Mutational analysis of a nanobody against a DNA alkylation repair protein

An exposed phenylalanine, paired with a second one and lying among tryptophans and basic side chains, marks the site studied here on a DNA alkylation repair protein from Burkholderiales. The binder is a 125-residue nanobody. All structures are computed, and every statement about binding is a prediction from a modeled interface, not a measurement.

Target sequence: MDLLIKYHRQLDLDSLARLLQLVQRQSWWDTVDGLAGVVGDILLRARTGQCDVQRHMDMWLSHSNLWVRRVAMLHQLGWKAQTDEAQLLHYALALAPETDFFIRKATGWALRDHARTRPEAVRAFLSQHAQRLSGLTRREAGKHLGGSAAV

Starting nanobody: EVQLVESGGGLVQPGGSLRLSCAASGVTSDIDLYGWFRQAPGKGREFVATHEEDDGEPRTNYADSVKGRFTISRDNAGNSVYLQMNSLRAEDTAVYYCLFDLDTDDDYPRDAAYWGQGTQVTVSS

In silico complex, binder last:
Amino acid sequence: MDLLIKYHRQLDLDSLARLLQLVQRQSWWDTVDGLAGVVGDILLRARTGQCDVQRHMDMWLSHSNLWVRRVAMLHQLGWKAQTDEAQLLHYALALAPETDFFIRKATGWALRDHARTRPEAVRAFLSQHAQRLSGLTRREAGKHLGGSAAV
Amino acid sequence: EVQLVESGGGLVQPGGSLRLSCAASGVTSDIDLYGWFRQAPGKGREFVATHEEDDGEPRTNYADSVKGRFTISRDNAGNSVYLQMNSLRAEDTAVYYCLFDLDTDDDYPRDAAYWGQGTQVTVSS
Repeated sequence: MDLLIKYHRQLDLDSLARLLQLVQRQSWWDTVDGLAGVVGDILLRARTGQCDVQRHMDMWLSHSNLWVRRVAMLHQLGWKAQTDEAQLLHYALALAPETDFFIRKATGWALRDHARTRPEAVRAFLSQHAQRLSGLTRREAGKHLGGSAAV
Repeated sequence: EVQLVESGGGLVQPGGSLRLSCAASGVTSDIDLYGWFRQAPGKGREFVATHEEDDGEPRTNYADSVKGRFTISRDNAGNSVYLQMNSLRAEDTAVYYCLFDLDTDDDYPRDAAYWGQGTQVTVSS
């Protein structure tokens, strides 16, 4: 696991099928989160050479294995200004009905990460969809958005 | 540094009981979830019991295979978590791991989940 994270720059799109198998076989949340970073780096590099490669994550988002869905939610962590905001927010809404703790926490984490780059966009999203998002997701997402009156 | 140490495992006959303990140290954040997972020989890790400290509506969940037999609890100081295992069966044989998932605002990439080295439970006549 740690070696894969260190050397993930040598992986490409052809590695996605193997990573999907690895996520399903090693379903620890810390392992899965490291794999989300690897998947994200592969997709970010491939974006400059191929159109719409992030659509691979649409299939992962609807996968029967919750850890695969968690990778899809988290794959843009750390992308900052390169984040596809429309995809991120769409994924957050697609997963919003899920009651699983690890999905709700991941959704909040991804929004929290994006809020550091686009705070007003995340603030507006949380306000617009408050009734669809769990309390856990909203609390996580809002941690860097300032005081309680900001939401 | 957060450290979790599981204890209380051992060899027990079918129908017997064990109480597992998980001692946590170095925890400086609130805990969003604590729980227990297990891994039997030749199988993947599986959910046993979790407790969410969620806002206003804490939830305790058990795997169907252990409902009514296992009880998760936490001491008042909050640094120890327990799994009371009653009516043990051969299929409960596994290494048991405790888990904490912390309420943290650390930036990516960050793992908020912690677990220990595990404790072996063997149910055999």

Numbering is sequential along each chain and follows no antibody scheme. Mutations are always in the nanobody, and target residues are identified as such. Each mutant is built on and compared with the baseline, the best design so far.

Asp105Leu/Asp106Ile changes CDR3, where Asp105 rests against target Lys143 and Asp106 grazes target Arg112. Predicted binding is much weaker. No reliable pose emerges, so the cause is uncertain, but two greasy side chains may suit this basic edge less well than two acids.

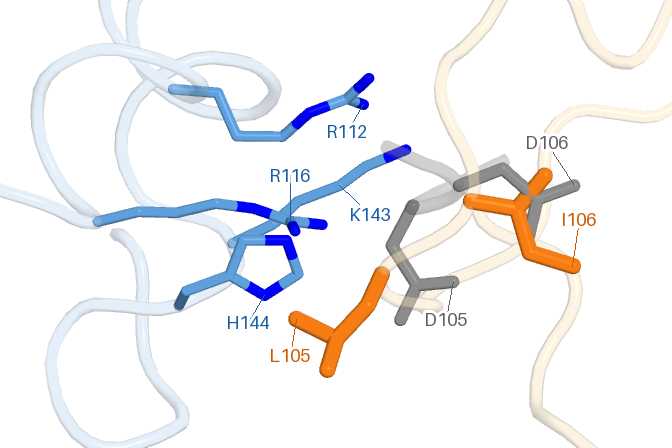
Asp105Leu/Asp106Ile near target Arg112, Arg116, Lys143 and His144, with old side chains gray, new ones orange and target residues blue. Throughout, dashed lines are the polar contacts of just the one model drawn; only those that persist from model to model count as bonds in the text.

Leu102Gln/Asp105Glu alters the same neighbor of target Lys143, along with Leu102, whose backbone hydrogen-bonds to target Lys105. The pair is predicted to be severely damaging. The complex again cannot be modeled with confidence, although the loop keeps its charge.

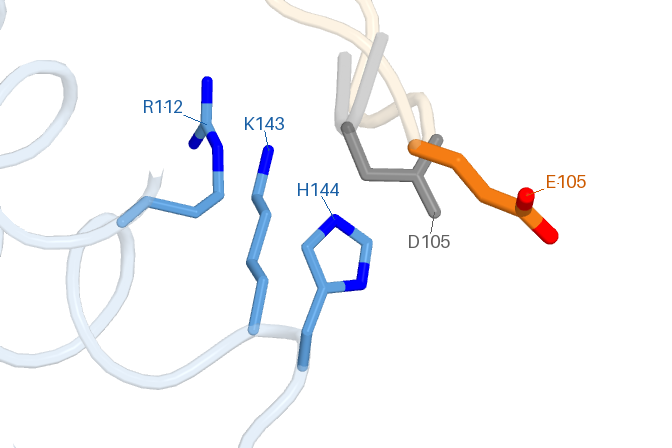
Asp105Glu near target Arg112, Lys143 and His144.

Asp55Gly/Asp105Ser replaces a CDR2 acid paired with target Arg139, and the aspartate against target Lys143. Predicted affinity is lower. Both smaller residues only brush the target, and the pose shifts, costing the nanobody's Glu52 its salt bridge to target Arg104. Reduced charge complementarity is a plausible cause.

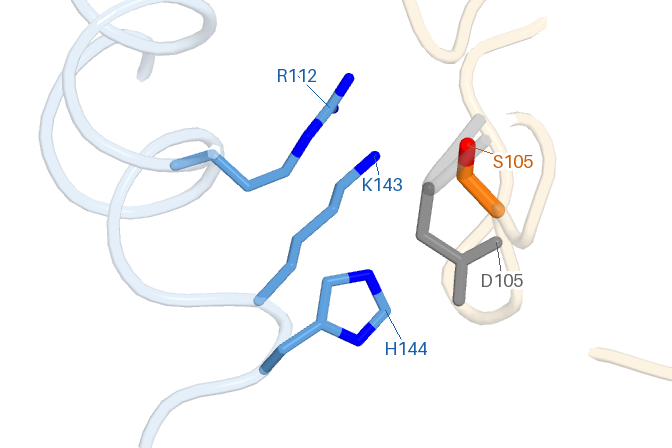
Asp105Ser near target Arg112, Lys143 and His144.

Leu33Ile/Glu52Leu/Asp103Thr/Asp105Asn spans all three CDRs. Leu33 contacts target Phe101 and Phe102, Glu52 meets target Phe101 and Arg104, Asp103 pairs with target Arg139 and Lys143, and Asp105 adjoins that lysine. This mutant is expected to be a far weaker binder. It yields no dependable pose, possibly because three acids are removed from a basic surface.

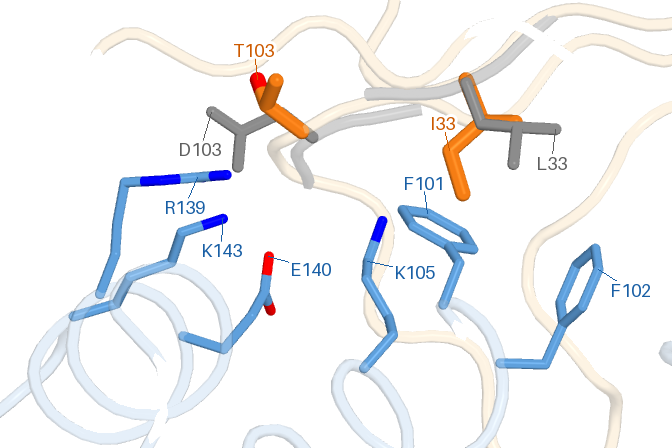
Leu33Ile and Asp103Thr, laid onto the baseline pose, near target Phe101, Phe102, Lys105, Arg139, Glu140 and Lys143.

Asp32Glu/Asp101Leu/Arg110Pro/Asp111Phe changes one CDR1 and three CDR3 positions. Asp32 and Asp101 both lie on target Phe101 and pair with target Lys105, and Asp32 also reaches target Arg139. Arg110 skims target Trp109, while Asp111 sits near the like-charged target Asp33. Predicted binding is stronger, and this becomes the baseline. In a shifted pose, Leu101 and Phe111 cover target Trp29, Phe101 and Phe102, Pro110 lies against target Lys105, Trp109 and Glu140, and Glu32 keeps the salt bridge to target Lys105. Covering aromatic rings with nonpolar side chains in place of acids probably helps, though no single mutation can be credited.

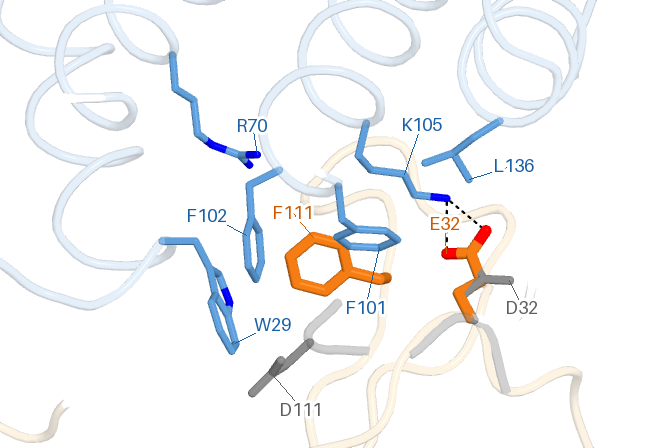
Asp111Phe and Asp32Glu, with the old binder laid onto the new pose, near target Trp29, Arg70, Phe101, Phe102, Lys105 and Leu136.

Asp54Gln/Thr104Val/Phe111Asn/Ala113Asn replaces Asp54, now paired with target Arg139; Thr104, whose backbone bonds to target Lys143; Phe111 on the aromatic patch; and Ala113 on target Trp29. The set is predicted to be tolerated, with no clear gain, and the baseline stays. Asn111 gives up most of the ring's packing, while Val104 and Asn113 retain the old contacts. Gln54 hydrogen-bonds to target Arg104 and the target Thr99 backbone and touches target Phe101 and Leu136, which may offset the loss.

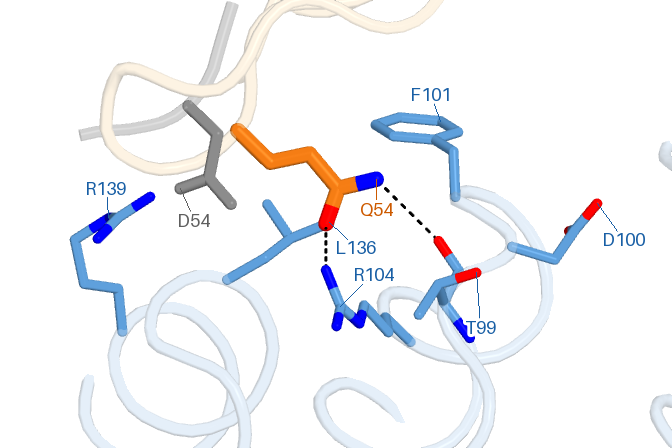
Asp54Gln near target Thr99, Asp100, Phe101, Arg104, Leu136 and Arg139.

Asp54Asn/Asp105Phe changes the same partner of target Arg139, plus Asp105, which in this pose only grazes target His144. Predicted affinity is essentially unchanged, and the mutant is not retained. Asn54 hydrogen-bonds to target Thr99 and Arg104, and Phe105 leans on target Lys143. Neither position appears to require a charge in this setting.

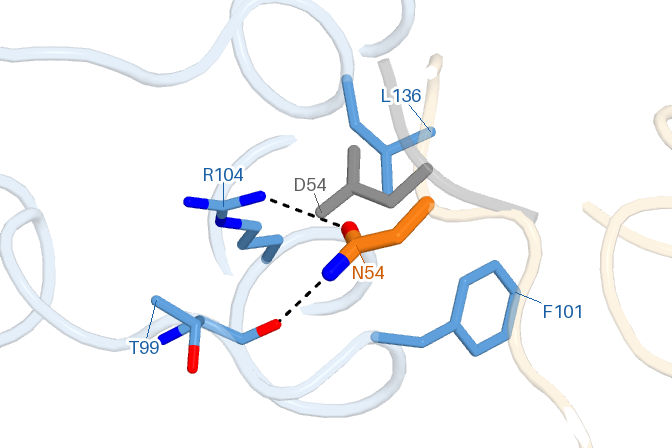
Asp54Asn, with the old binder laid onto the new pose, near target Thr99, Phe101, Arg104 and Leu136.

Asp54Gln/Leu101Gln/Thr104Gln/Asp107Trp alters the Asp54 link to target Arg139, Leu101 on the aromatic patch, Thr104 beside target Lys143, and Asp107, which pairs with target Arg112 and Arg116. It is predicted to bind more weakly. Gln54 and Gln104 hydrogen-bond much as the earlier replacements do, but Gln101 touches only target Phe101, and Trp107 lies on target Arg116 and His144 without salt bridges. The lost nonpolar packing and ion pairs are the likely costs.

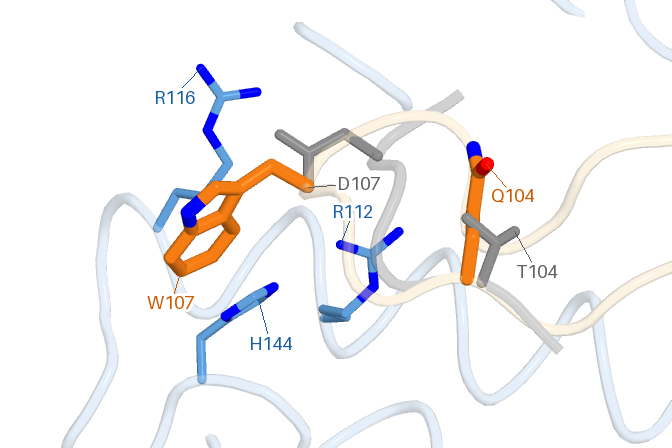
Asp107Trp and Thr104Gln near target Arg112, Arg116 and His144.

Leu99Phe/Thr104Asp changes a CDR3 leucine on target Trp29 and the threonine bonded to target Lys143. The combination is predicted to be damaging. Phe99 reaches both target Trp28 and Trp29, Asp104 keeps the backbone bond, and the neighboring Asp105 gains a salt bridge to target Lys143. These contacts do not explain the decline.

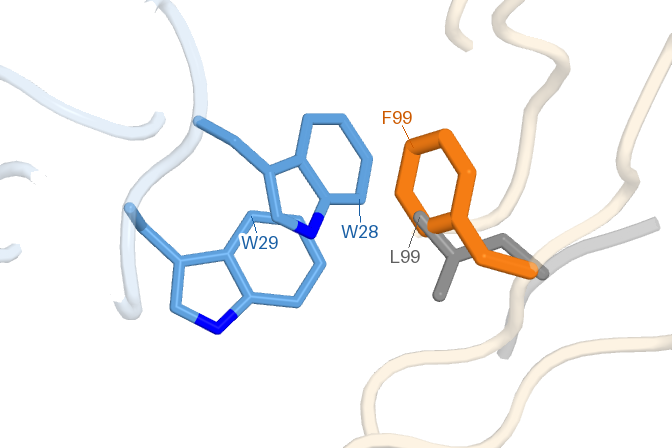
Leu99Phe near target Trp28 and Trp29.

Arg59Leu/Leu99Gln/Pro109Asp replaces a CDR2 arginine lying against the like-charged target Arg104, the leucine on target Trp29, and a proline grazing target Trp109. Predicted binding is weaker. Leu59 leaves the interface, Gln99 and Asp109 make only marginal contact, and the nanobody's Asp107 loses its salt bridge to target Arg112. These losses seem to outweigh any relief of repulsion.

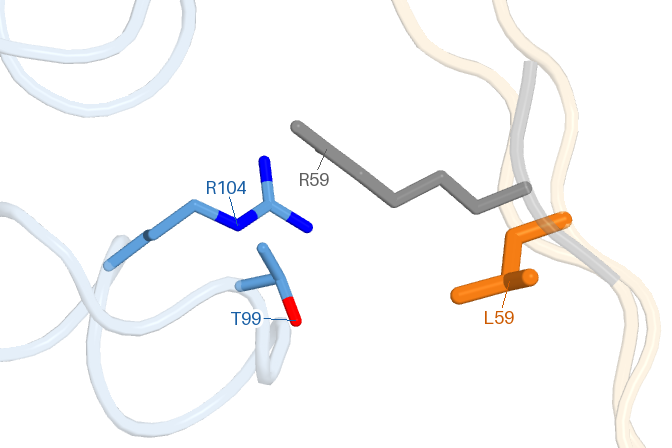
Arg59Leu near target Thr99 and Arg104.

Leu99Lys/Leu101Ile/Asp105Glu alters both CDR3 leucines that touch target Trp29, and the aspartate near target His144. This mutant is expected to be a weaker binder. Lys99 still contacts the tryptophan, and Glu105 remains peripheral. Ile101 keeps target Phe101 and Phe102 but misses target Trp29, suggesting that side-chain shape matters here as well as hydrophobicity.

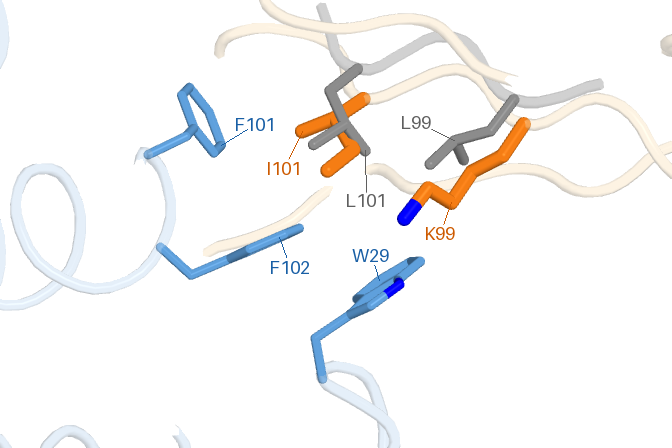
Leu101Ile and Leu99Lys near target Trp29, Phe101 and Phe102.

Arg59Asp/Asp105Glu reverses the charge facing target Arg104 and lengthens the acid beside target His144. Predicted affinity is far lower. Neither new residue holds a steady contact, and the nanobody's Asp54 loses target Arg139. The opposite charges form no salt bridge, but the size of the drop is unexplained.

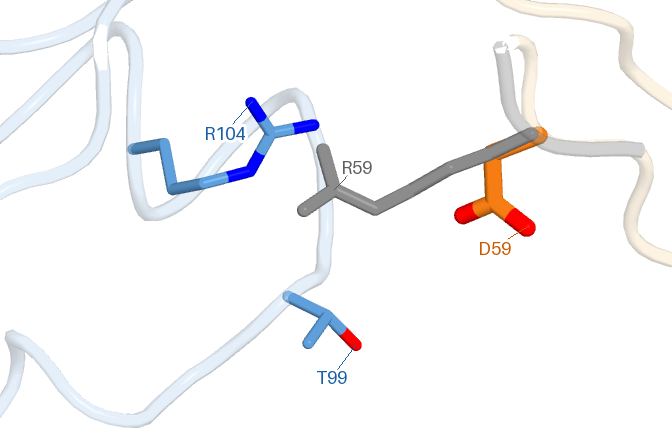
Arg59Asp near target Thr99 and Arg104.

Pro110His/Phe111Val changes the proline on target Lys105, Trp109 and Glu140 and the phenylalanine on the aromatic patch. It is predicted to bind more weakly. His110 touches target Trp29 and Trp109, while Val111 makes no lasting contact. Since Asn111 is tolerated in another combination, the decline may reflect losing the proline too, or the absence of compensating contacts.

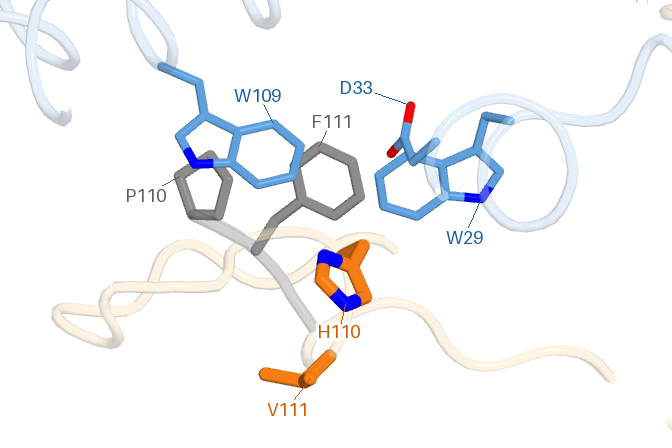
Pro110His and Phe111Val, with the old binder laid onto the new pose, near target Trp29, Asp33 and Trp109.

Asp54Glu/Pro109Leu replaces the acid paired with target Arg139 and the proline at the edge of target Trp109. The pair is predicted to be advantageous and becomes the baseline. Glu54 packs against target Gly135 and Leu136 and hydrogen-bonds to their backbone, probably thanks to its extra reach. The Leu109 backbone, which unlike proline's carries an amide hydrogen, bonds to target Arg112, and the Pro110 backbone bonds to target Lys105. Either mutation could account for the gain.

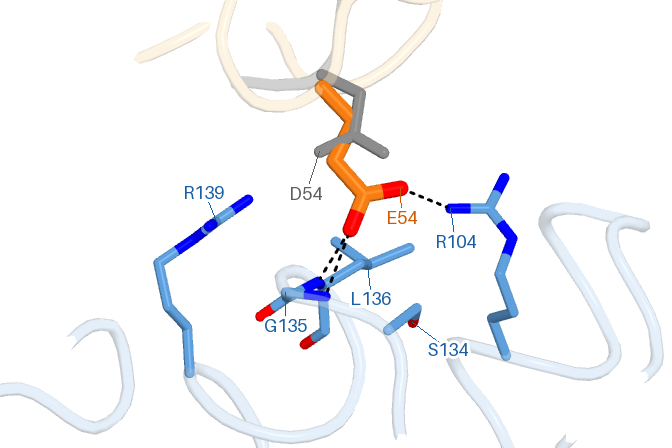
Asp54Glu near target Arg104, Ser134, Gly135, Leu136 and Arg139.

Asp30Ile/Leu99Phe/Ala113Pro changes a CDR1 aspartate with no steady contact and two residues on target Trp29. This mutant is predicted to bind more tightly and is adopted. Pro113 stays on the tryptophan, whereas Ile30 and Phe99 have no lasting target contact. In the framework, Phe47 gains target Trp28 and Arg45 pairs with target Asp30. The benefit may be indirect, through loop shape, and the differing outcomes with Phe99 suggest that context matters.

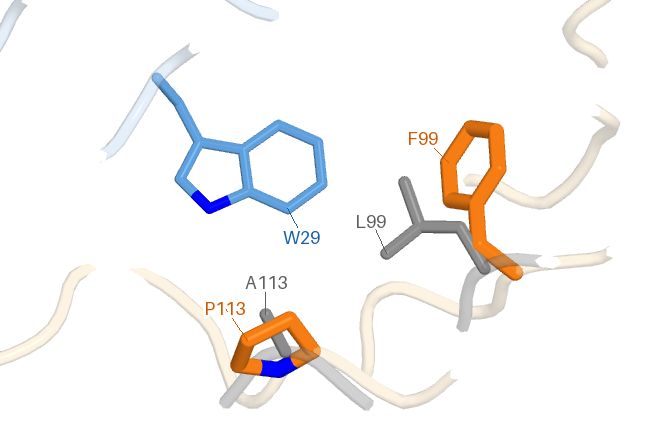
Ala113Pro and Leu99Phe near target Trp29.

The best design overall thus carries Asp30Ile/Asp32Glu/Asp54Glu/Leu99Phe/Asp101Leu/Pro109Leu/Arg110Pro/Asp111Phe/Ala113Pro. Its interface is modeled with confidence, and its predicted binding is much stronger than that of the starting nanobody.

Final nanobody: EVQLVESGGGLVQPGGSLRLSCAASGVTSIIELYGWFRQAPGKGREFVATHEEEDGEPRTNYADSVKGRFTISRDNAGNSVYLQMNSLRAEDTAVYYCFFLLDTDDDYLPFAPYWGQGTQVTVSS

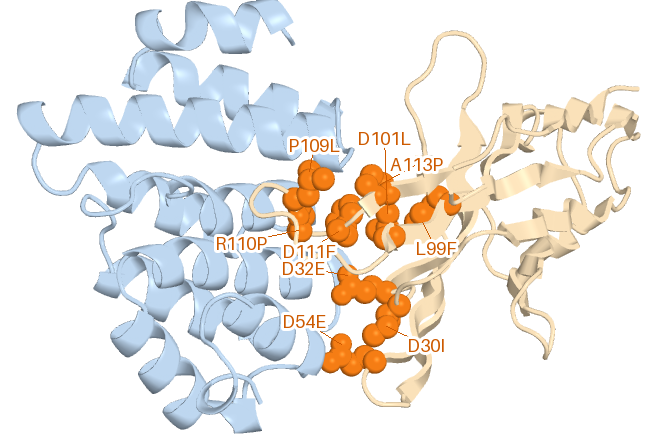
The final complex, with the target pale blue, the nanobody pale orange and side chains that differ from the start as orange spheres.

The predictions favor a nonpolar center bordered by acids. Target Trp28, Trp29, Phe101 and Phe102 suit hydrophobic cover, supplied by the nanobody's Leu33, Leu101, Phe111 and Pro113 and its framework Phe37, Phe47 and Trp115, while Pro110 covers target Trp109. Around this center, nanobody Glu32 pairs with target Lys105, Glu52 and Glu54 with target Arg104, Asp55 with target Arg139, Asp103 with target Lys143, and Asp107 with target Arg116. Position 54 also accepts amides, but the favored design has a glutamate reaching the target Gly135 and Leu136 backbone.

With the caveat that mutations are only tested in groups, the predictions argue against acids on the aromatic patch, polar or beta-branched residues at nanobody position 101, and stripping the acids that pair with the basic rim. They also favor keeping the nanobody's Arg59 despite its like-charged neighbor, and avoiding glutamate at its position 105, which appears only in mutants predicted to be weaker.